Side-chain swaps in a nanobody modelled against TFB5

The starting design was a 125-residue nanobody (VHH), modelled with its CDR3 loop lying along a strand of TFB5, a small subunit of the general transcription and DNA repair factor IIH. All structures and binding outcomes described here are predictions, with no affinity measurements behind them. Residues are numbered sequentially along each chain, without an antibody numbering scheme.

Target sequence: MVHATKGVLVTCDATMKQFLLFLDKEHHFIIKDLDETHLLVDAAKATLIQEKMNEMYEENTYVPIKTDN

Starting design: QVQLVESGGGVVQTGDSLMLSCTVSGHTVSNYSTGWFRQTPRKQREFVAAIIWSTGYPIYGNSVKGRFTVSRDNAKNMVYLRMNSLKPEDTAVYFCAVMYVLTPNSSPLPFDDYWGQGTQVTVSS

Structure prediction before any mutation:
Amino acid sequence: MVHATKGVLVTCDATMKQFLLFLDKEHHFIIKDLDETHLLVDAAKATLIQEKMNEMYEENTYVPIKTDN
Amino acid sequence: QVQLVESGGGVVQTGDSLMLSCTVSGHTVSNYSTGWFRQTPRKQREFVAAIIWSTGYPIYGNSVKGRFTVSRDNAKNMVYLRMNSLKPEDTAVYFCAVMYVLTPNSSPLPFDDYWGQGTQVTVSS
Repeated sequence: MVHATKGVLVTCDATMKQFLLFLDKEHHFIIKDLDETHLLVDAAKATLIQEKMNEMYEENTYVPIKTDN
Repeated sequence: QVQLVESGGGVVQTGDSLMLSCTVSGHTVSNYSTGWFRQTPRKQREFVAAIIWSTGYPIYGNSVKGRFTVSRDNAKNMVYLRMNSLKPEDTAVYFCAVMYVLTPNSSPLPFDDYWGQGTQVTVSS
């Protein structure tokens, strides 16, 4: 499957990137892991990704977006 | 509306340097980046490099890291790709593109993809 024309860039810190890598296991949106703070992601998932990042950012907590253990 | 115009392509020899330019005109917001992609005869479009407009932070694909440099000129609304130590494998059509940048706590504004027409770079052995 080819997604070359629909990429979107994500800029975030290392902690947020770890969160996004975890979410990618379920949602499969990462096209390419570029560096420690940047990802190229599927444009079709841009709204989902933005929503999840905003929820984590606003909560300033360890829980609302990741699984409880 | 955003328009992108690439220039600076050409035919060079292995080991040469070349600089591509991209003029970005129209209204852009600070959460955009300008990126370079390339298309080879195998028809795969590969990420080459990008620069985040607001910060000037450069990002490179693994195949060009250390050889290529992306930069910007805010006053001229231009983005540059300086390509050093060129190899035959770098032969491609190079496209300039505007890509949305998602950051934590950003506005969820709708974005359109904008691409230039491409400029040919050919590296002879």

In CDR3, Tyr100 and Leu102 formed backbone hydrogen bonds with the target strand, at Leu9 and Thr11, while Val101 rested on Leu9. The Leu102 side chain lay between target strand residues Val8 and Val10 and helix residues Ala46 and Ile49. Pro104 met target Cys12, Met16, Met53 and Tyr57, and binder residues 103, 105 and 106 made hydrogen bonds involving backbone atoms with target Gln50 or Asn54. Framework residue Phe47 and CDR2 residues Ile52, Tyr57 and Ile59 together covered target Leu9, Leu34 and His38. At each step, a script made one or more swaps in the parent sequence, the best design so far, and the variant was compared with that parent.

The first step, p.Ile52Tyr in CDR2, weakened predicted binding. Isoleucine had rested against target Leu9; tyrosine kept that contact, reached His38 and formed a hydrogen bond with Thr11. The added contacts did not explain the decline, although accommodating a larger ring may have carried a cost.

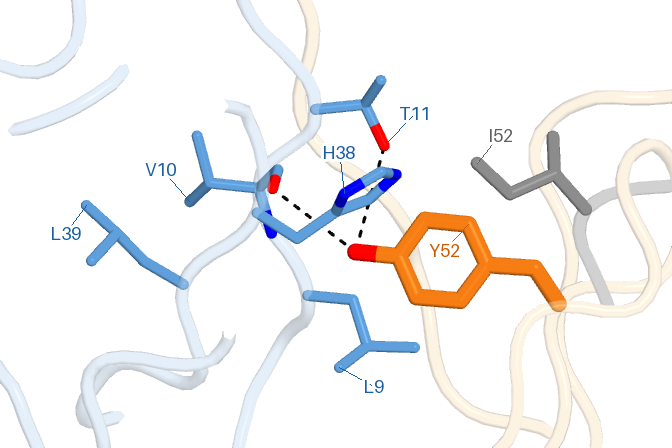
The p.Ile52Tyr swap near target Leu9, Thr11 and His38, with the old side chain in gray, the new one in orange and target residues in blue. Dashes in these pictures mark polar contacts in a single prediction; the description keeps to bonds found in a majority of the models.

The second step combined p.Tyr100Ile, p.Leu102Trp and p.Ser106Asp, and ranked far lower. No reliable bound arrangement emerged. The swaps altered both residues that paired with the target strand, as well as one bonded to target Asn54. Tryptophan may have been too bulky for the space between strand and helix, but its effect could not be separated from the others.

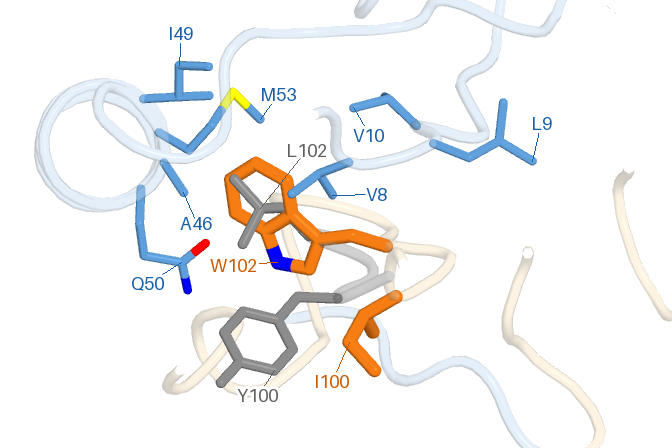
The p.Leu102Trp and p.Tyr100Ile swaps with target Val8, Val10, Ala46 and Ile49.

With p.Tyr57Phe, p.Tyr100Arg and p.Asn105Leu, predicted binding was much weaker, and the complex could not be modelled with confidence. In the parent sequence, these residues had touched target His38, Val8, and Asn54 with Tyr57, respectively. Removing a hydroxyl, adding a charge and replacing an amide with a hydrocarbon all at once left the cause unresolved.

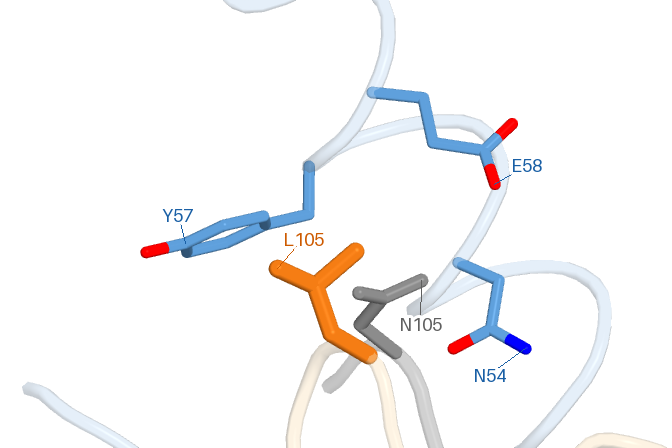
The p.Asn105Leu swap beside target Asn54, Tyr57 and Glu58.

The fourth step, p.Tyr57Arg with p.Ile59Phe and p.Leu102Ile, ranked lower and left the nanobody's placement uncertain. The CDR2 swaps changed the residues covering target His38, Ile59 having also touched Leu9 and Leu34. Isoleucine matches leucine in size but branches closer to the backbone, which might have spoiled the fit at 102, though this was not tested alone.

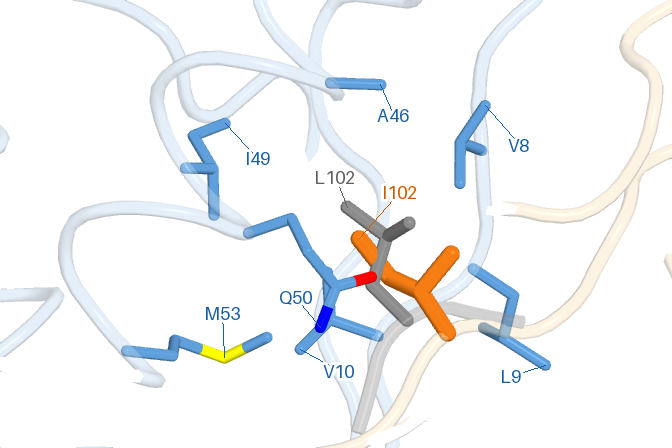
The p.Leu102Ile swap among target Val8, Val10, Ala46 and Ile49.

On its own, p.Tyr100Arg left predicted binding about the same, and the parent sequence was retained. Like tyrosine, arginine lay against target Val8 and kept the backbone pairing with Leu9. Its long aliphatic stem could presumably stand in for the ring. This swap alone was therefore unlikely to account for the third step's decline.

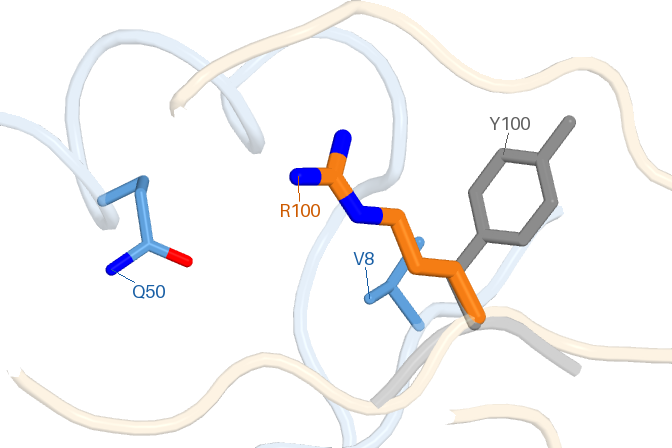
The p.Tyr100Arg swap with target Val8 and Gln50.

A variant carrying p.Met99Trp, p.Thr103Leu and p.Asn105Leu ranked far lower, with no dependable model of the complex. Met99 had only grazed target Gly7 and Leu40, whereas Thr103 and Asn105 had bonded to Gln50 and Asn54. Replacing small polar residues with leucines may have disturbed the loop beside the helix. Leu105 had now appeared twice in much weaker predicted binders, but never in isolation.

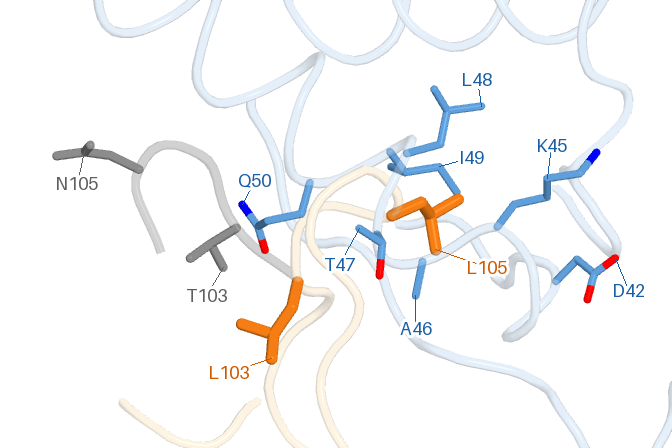
The p.Asn105Leu and p.Thr103Leu swaps, laid onto the parent's pose, with target Ala46, Ile49 and Gln50.

In the seventh step, p.Leu102Phe alone made predicted binding much weaker. Leucine's contacts with target Val8, Val10, Ala46 and Ile49 gave way to an uncertain placement. Since phenylalanine is also hydrophobic, shape and size were the likely problem: a rigid ring that fitted poorly here could also have strained the backbone pairing with Leu9 and Thr11.

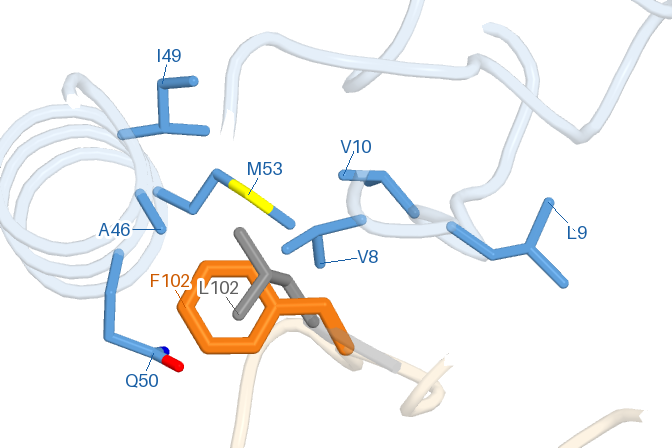
The p.Leu102Phe swap among target Val8, Val10, Ala46 and Ile49.

The CDR1 swap p.Ser33Ala ranked higher and was carried into the new parent sequence. Serine and alanine both merely brushed target Leu9, while the distant binder Ser106 gained a hydrogen bond to target Gln50. Losing a hydroxyl beside a hydrophobic residue may have helped, or the loops may have settled differently; the local contacts did not reveal which.

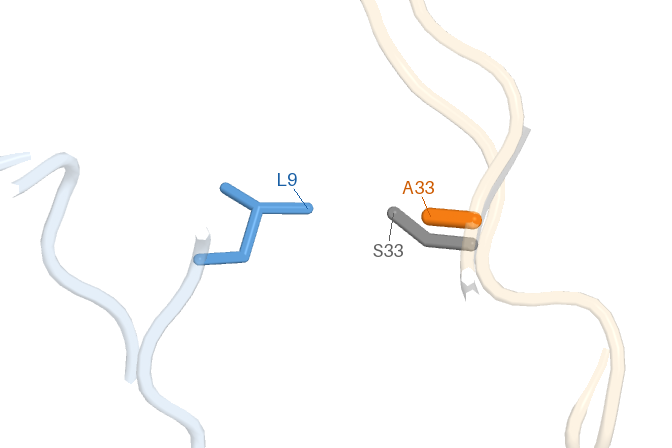
The p.Ser33Ala swap beside target Leu9.

The ninth step introduced p.Pro58Ile, p.Ser106Gln and p.Leu109Gly, ranked about level and was not kept. Positions 58 and 109 had no persistent target contact before or after. Gln106 preserved the backbone hydrogen bond to target Asn54 but lost serine's bond to Gln50. Elsewhere, binder Phe37 gained contact with target Leu40, and Phe111 with Ala46 and Thr47, while Ile59 left Leu9 and Pro108 left Gln50. These gains and losses may have offset one another.

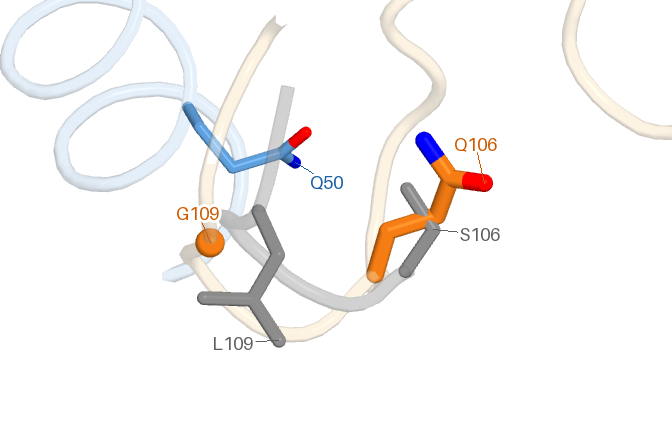
The p.Ser106Gln and p.Leu109Gly swaps with target Gln50.

Together, p.Met99Tyr, p.Asn105Gly and p.Ser106Gln made predicted binding much stronger, and all three entered the parent sequence. Met99, which by then rested on target Leu9, became a tyrosine spanning Lys6, Leu9 and Leu40. Gly105 gave up contact with target Tyr57 but kept the backbone hydrogen bond to Asn54, and Gln106 had backbone hydrogen bonds with Gln50 and Asn54. Binder Phe47 gained contact with Leu9 as Ile59 lost it, and Phe111 reached target Ala43 and Ala46. The ring plausibly covered more nonpolar surface, and glycine may have eased the loop's turn, but no swap could be credited individually.

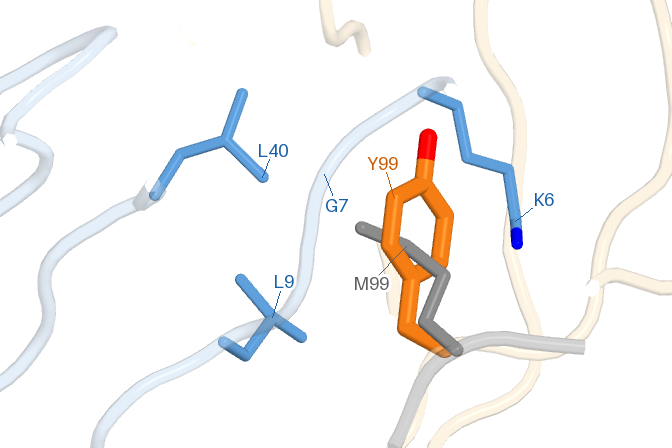
The p.Met99Tyr swap with target Lys6, Gly7, Leu9 and Leu40.

Next, p.Pro104Trp ranked lower. Tryptophan retained proline's contacts with target Met16, Met53 and Tyr57 but exchanged Cys12 for Asp13, and binder Thr103 gained a hydrogen bond to the backbone of target Thr11. Proline's compact ring and restricted backbone probably suited this patch better than a large aromatic group reaching toward an acidic residue.

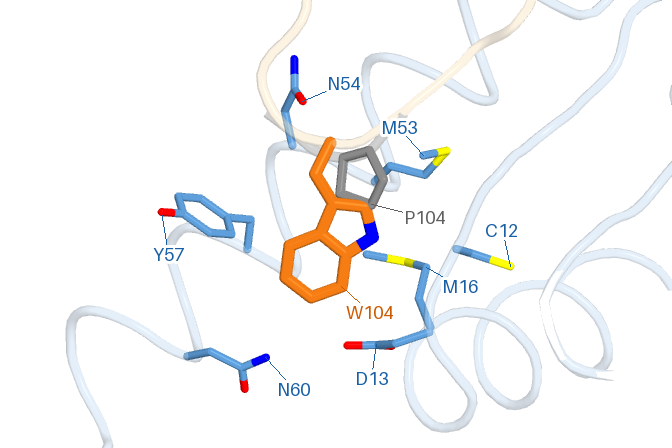
The p.Pro104Trp swap with target Cys12, Asp13, Met16, Met53 and Tyr57.

Predicted binding was far weaker after p.Val101Tyr, p.Pro104Leu and p.Gln106His, and no convincing complex was obtained. Val101 had sat on target Leu9, Pro104 on the patch around Met53, and Gln106 against Gln50 and Asn54. Crowding at Leu9 and loss of proline's rigidity were both possible causes.

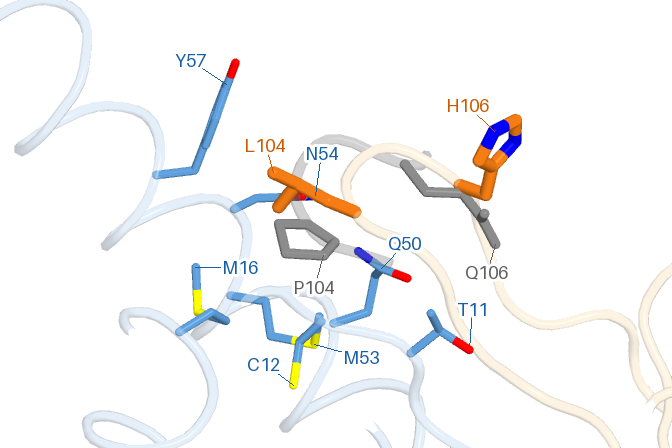
The p.Pro104Leu and p.Gln106His swaps with target Met16, Gln50, Met53, Asn54 and Tyr57.

The thirteenth step, p.Ala97Asp at the base of CDR3, ranked lower. Both residues lay against target Lys6, but aspartate formed no salt bridge with it, and binder Phe47 lost its contact with target Leu9. A carboxylate in this probably confined position may have given up water without adequate compensation, despite the positive charge nearby.

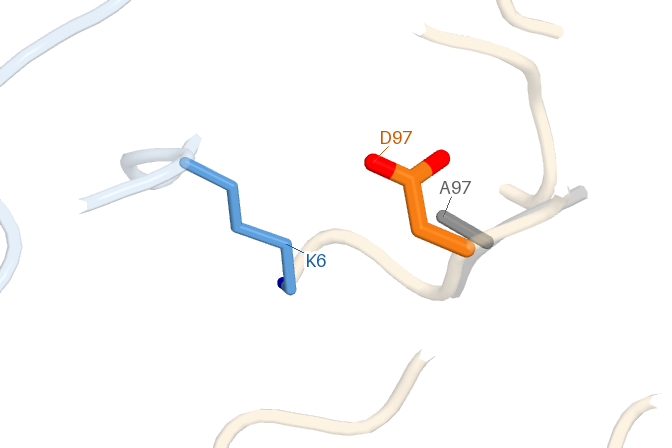
The p.Ala97Asp swap beside target Lys6.

With p.Ala33Pro, predicted binding became much weaker. Proline pressed more closely on target Leu9 than alanine had, yet binder Phe47 lost Leu9 and Ala97 lost target Lys6. Proline lacks a backbone amide hydrogen and constrains the chain, so it may have distorted the end of CDR1 and shifted the surrounding binding face.

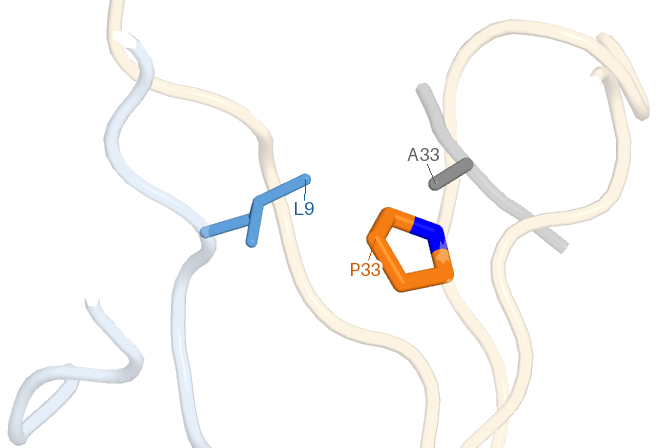
The p.Ala33Pro swap beside target Leu9.

The combination of p.Ile59Trp, p.Val101Ala and p.Leu102Asn ranked far lower and could not be placed reliably on the target. It enlarged the residue on target Leu34 and His38, shortened one on Leu9, and offered a polar amide to the nonpolar site around Val10 and Ile49. That last mismatch was a plausible contributor, though it was not isolated.

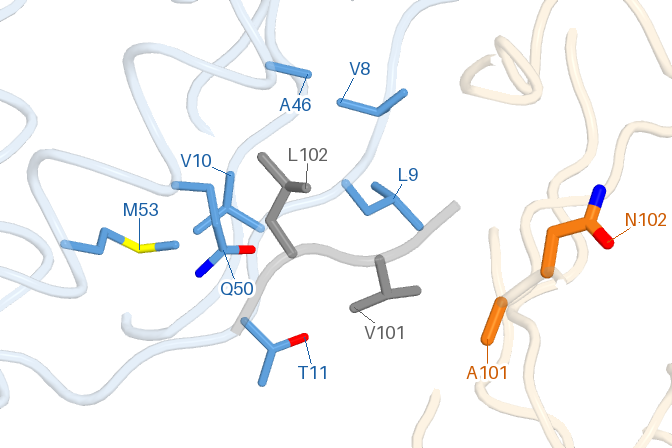
The p.Leu102Asn and p.Val101Ala swaps, laid onto the parent's pose, with target Val8, Leu9, Val10 and Ala46.

The single swap p.Leu102Tyr also gave much weaker predicted binding, with no trustworthy bound geometry. As with phenylalanine, a ring replaced the leucine nestled among target Val8, Val10, Ala46 and Ile49. The similar result with and without a hydroxyl suggested that the ring itself fitted poorly.

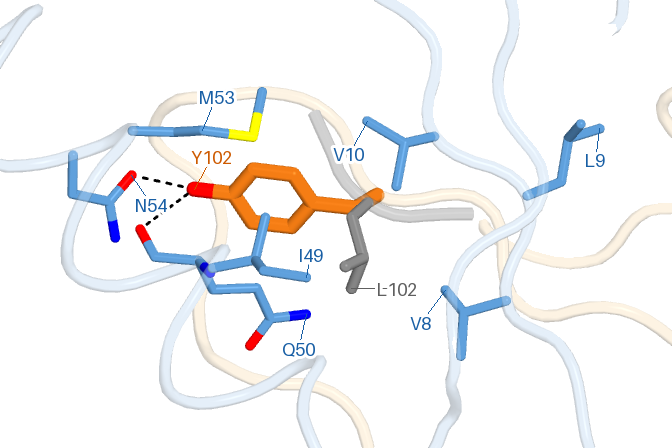
The p.Leu102Tyr swap among target Val8, Val10 and Ile49.

The seventeenth step, p.Ala33Leu with p.Ala50His and p.Tyr57Arg, ranked far lower and left the binding mode undefined. Both alanines had lain at the edge of contact with target Leu9, so larger residues may have crowded it. Arginine also replaced the ring that had rested on target His38, and the separate effects remained unknown.

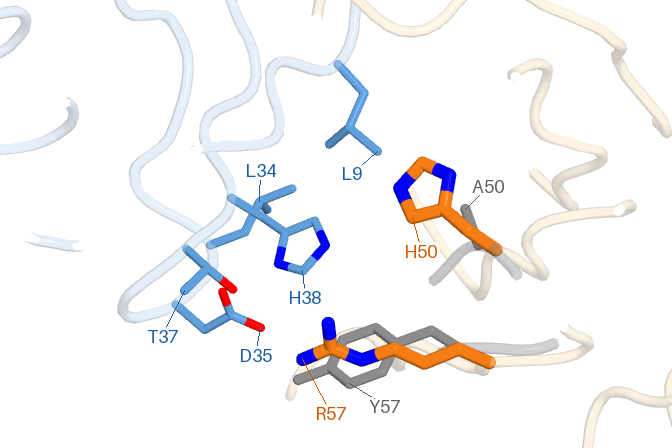
The p.Tyr57Arg and p.Ala50His swaps with target Leu9, Leu34, Asp35 and His38.

The best design overall was thus the product of the tenth step, carrying p.Ser33Ala, p.Met99Tyr, p.Asn105Gly and p.Ser106Gln. Its predicted binding was much stronger than that of the starting design, and its interface was modelled with confidence.

Final design: QVQLVESGGGVVQTGDSLMLSCTVSGHTVSNYATGWFRQTPRKQREFVAAIIWSTGYPIYGNSVKGRFTVSRDNAKNMVYLRMNSLKPEDTAVYFCAVYYVLTPGQSPLPFDDYWGQGTQVTVSS

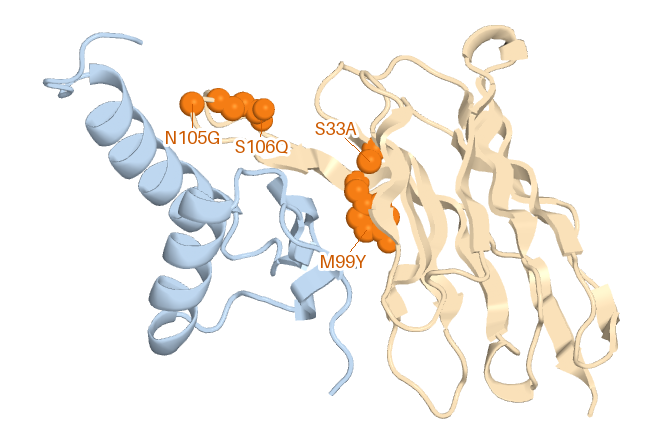
The whole final complex, with the target in pale blue, the binder in pale orange and side chains that differ from the start as orange spheres.

In this model, target Lys6 was surrounded by binder Phe37, Arg45, Ala97, Tyr99 and Trp115, with a backbone hydrogen bond involving Val98 and a salt bridge to Asp113. Binder Arg45 and Lys65 also bonded to the backbone of target Ala4 and Leu34, respectively.

Taken together, the predictions favored a CDR3 that paired its backbone with target Leu9 and Thr11 and placed leucine at 102, between strand and helix. Position 100 accepted either tyrosine or arginine, while compact residues were preferred to those tried in their place: proline at 104, isoleucine at 52, and alanine at 33 and 97. Tyr99 across target Lys6, Leu9 and Leu40 was favored as a set with Gly105 and Gln106 along the helix. Binder Phe47, Tyr57, Ile59 and Val101 supplied nonpolar cover for target Leu9, Leu34 and His38, although their individual requirements were not established. The swaps to avoid, on these predictions, were aromatic rings at 102, tryptophan at 104, tyrosine at 52, aspartate at 97 and proline at 33, even where they offered an extra contact or an apparently complementary charge.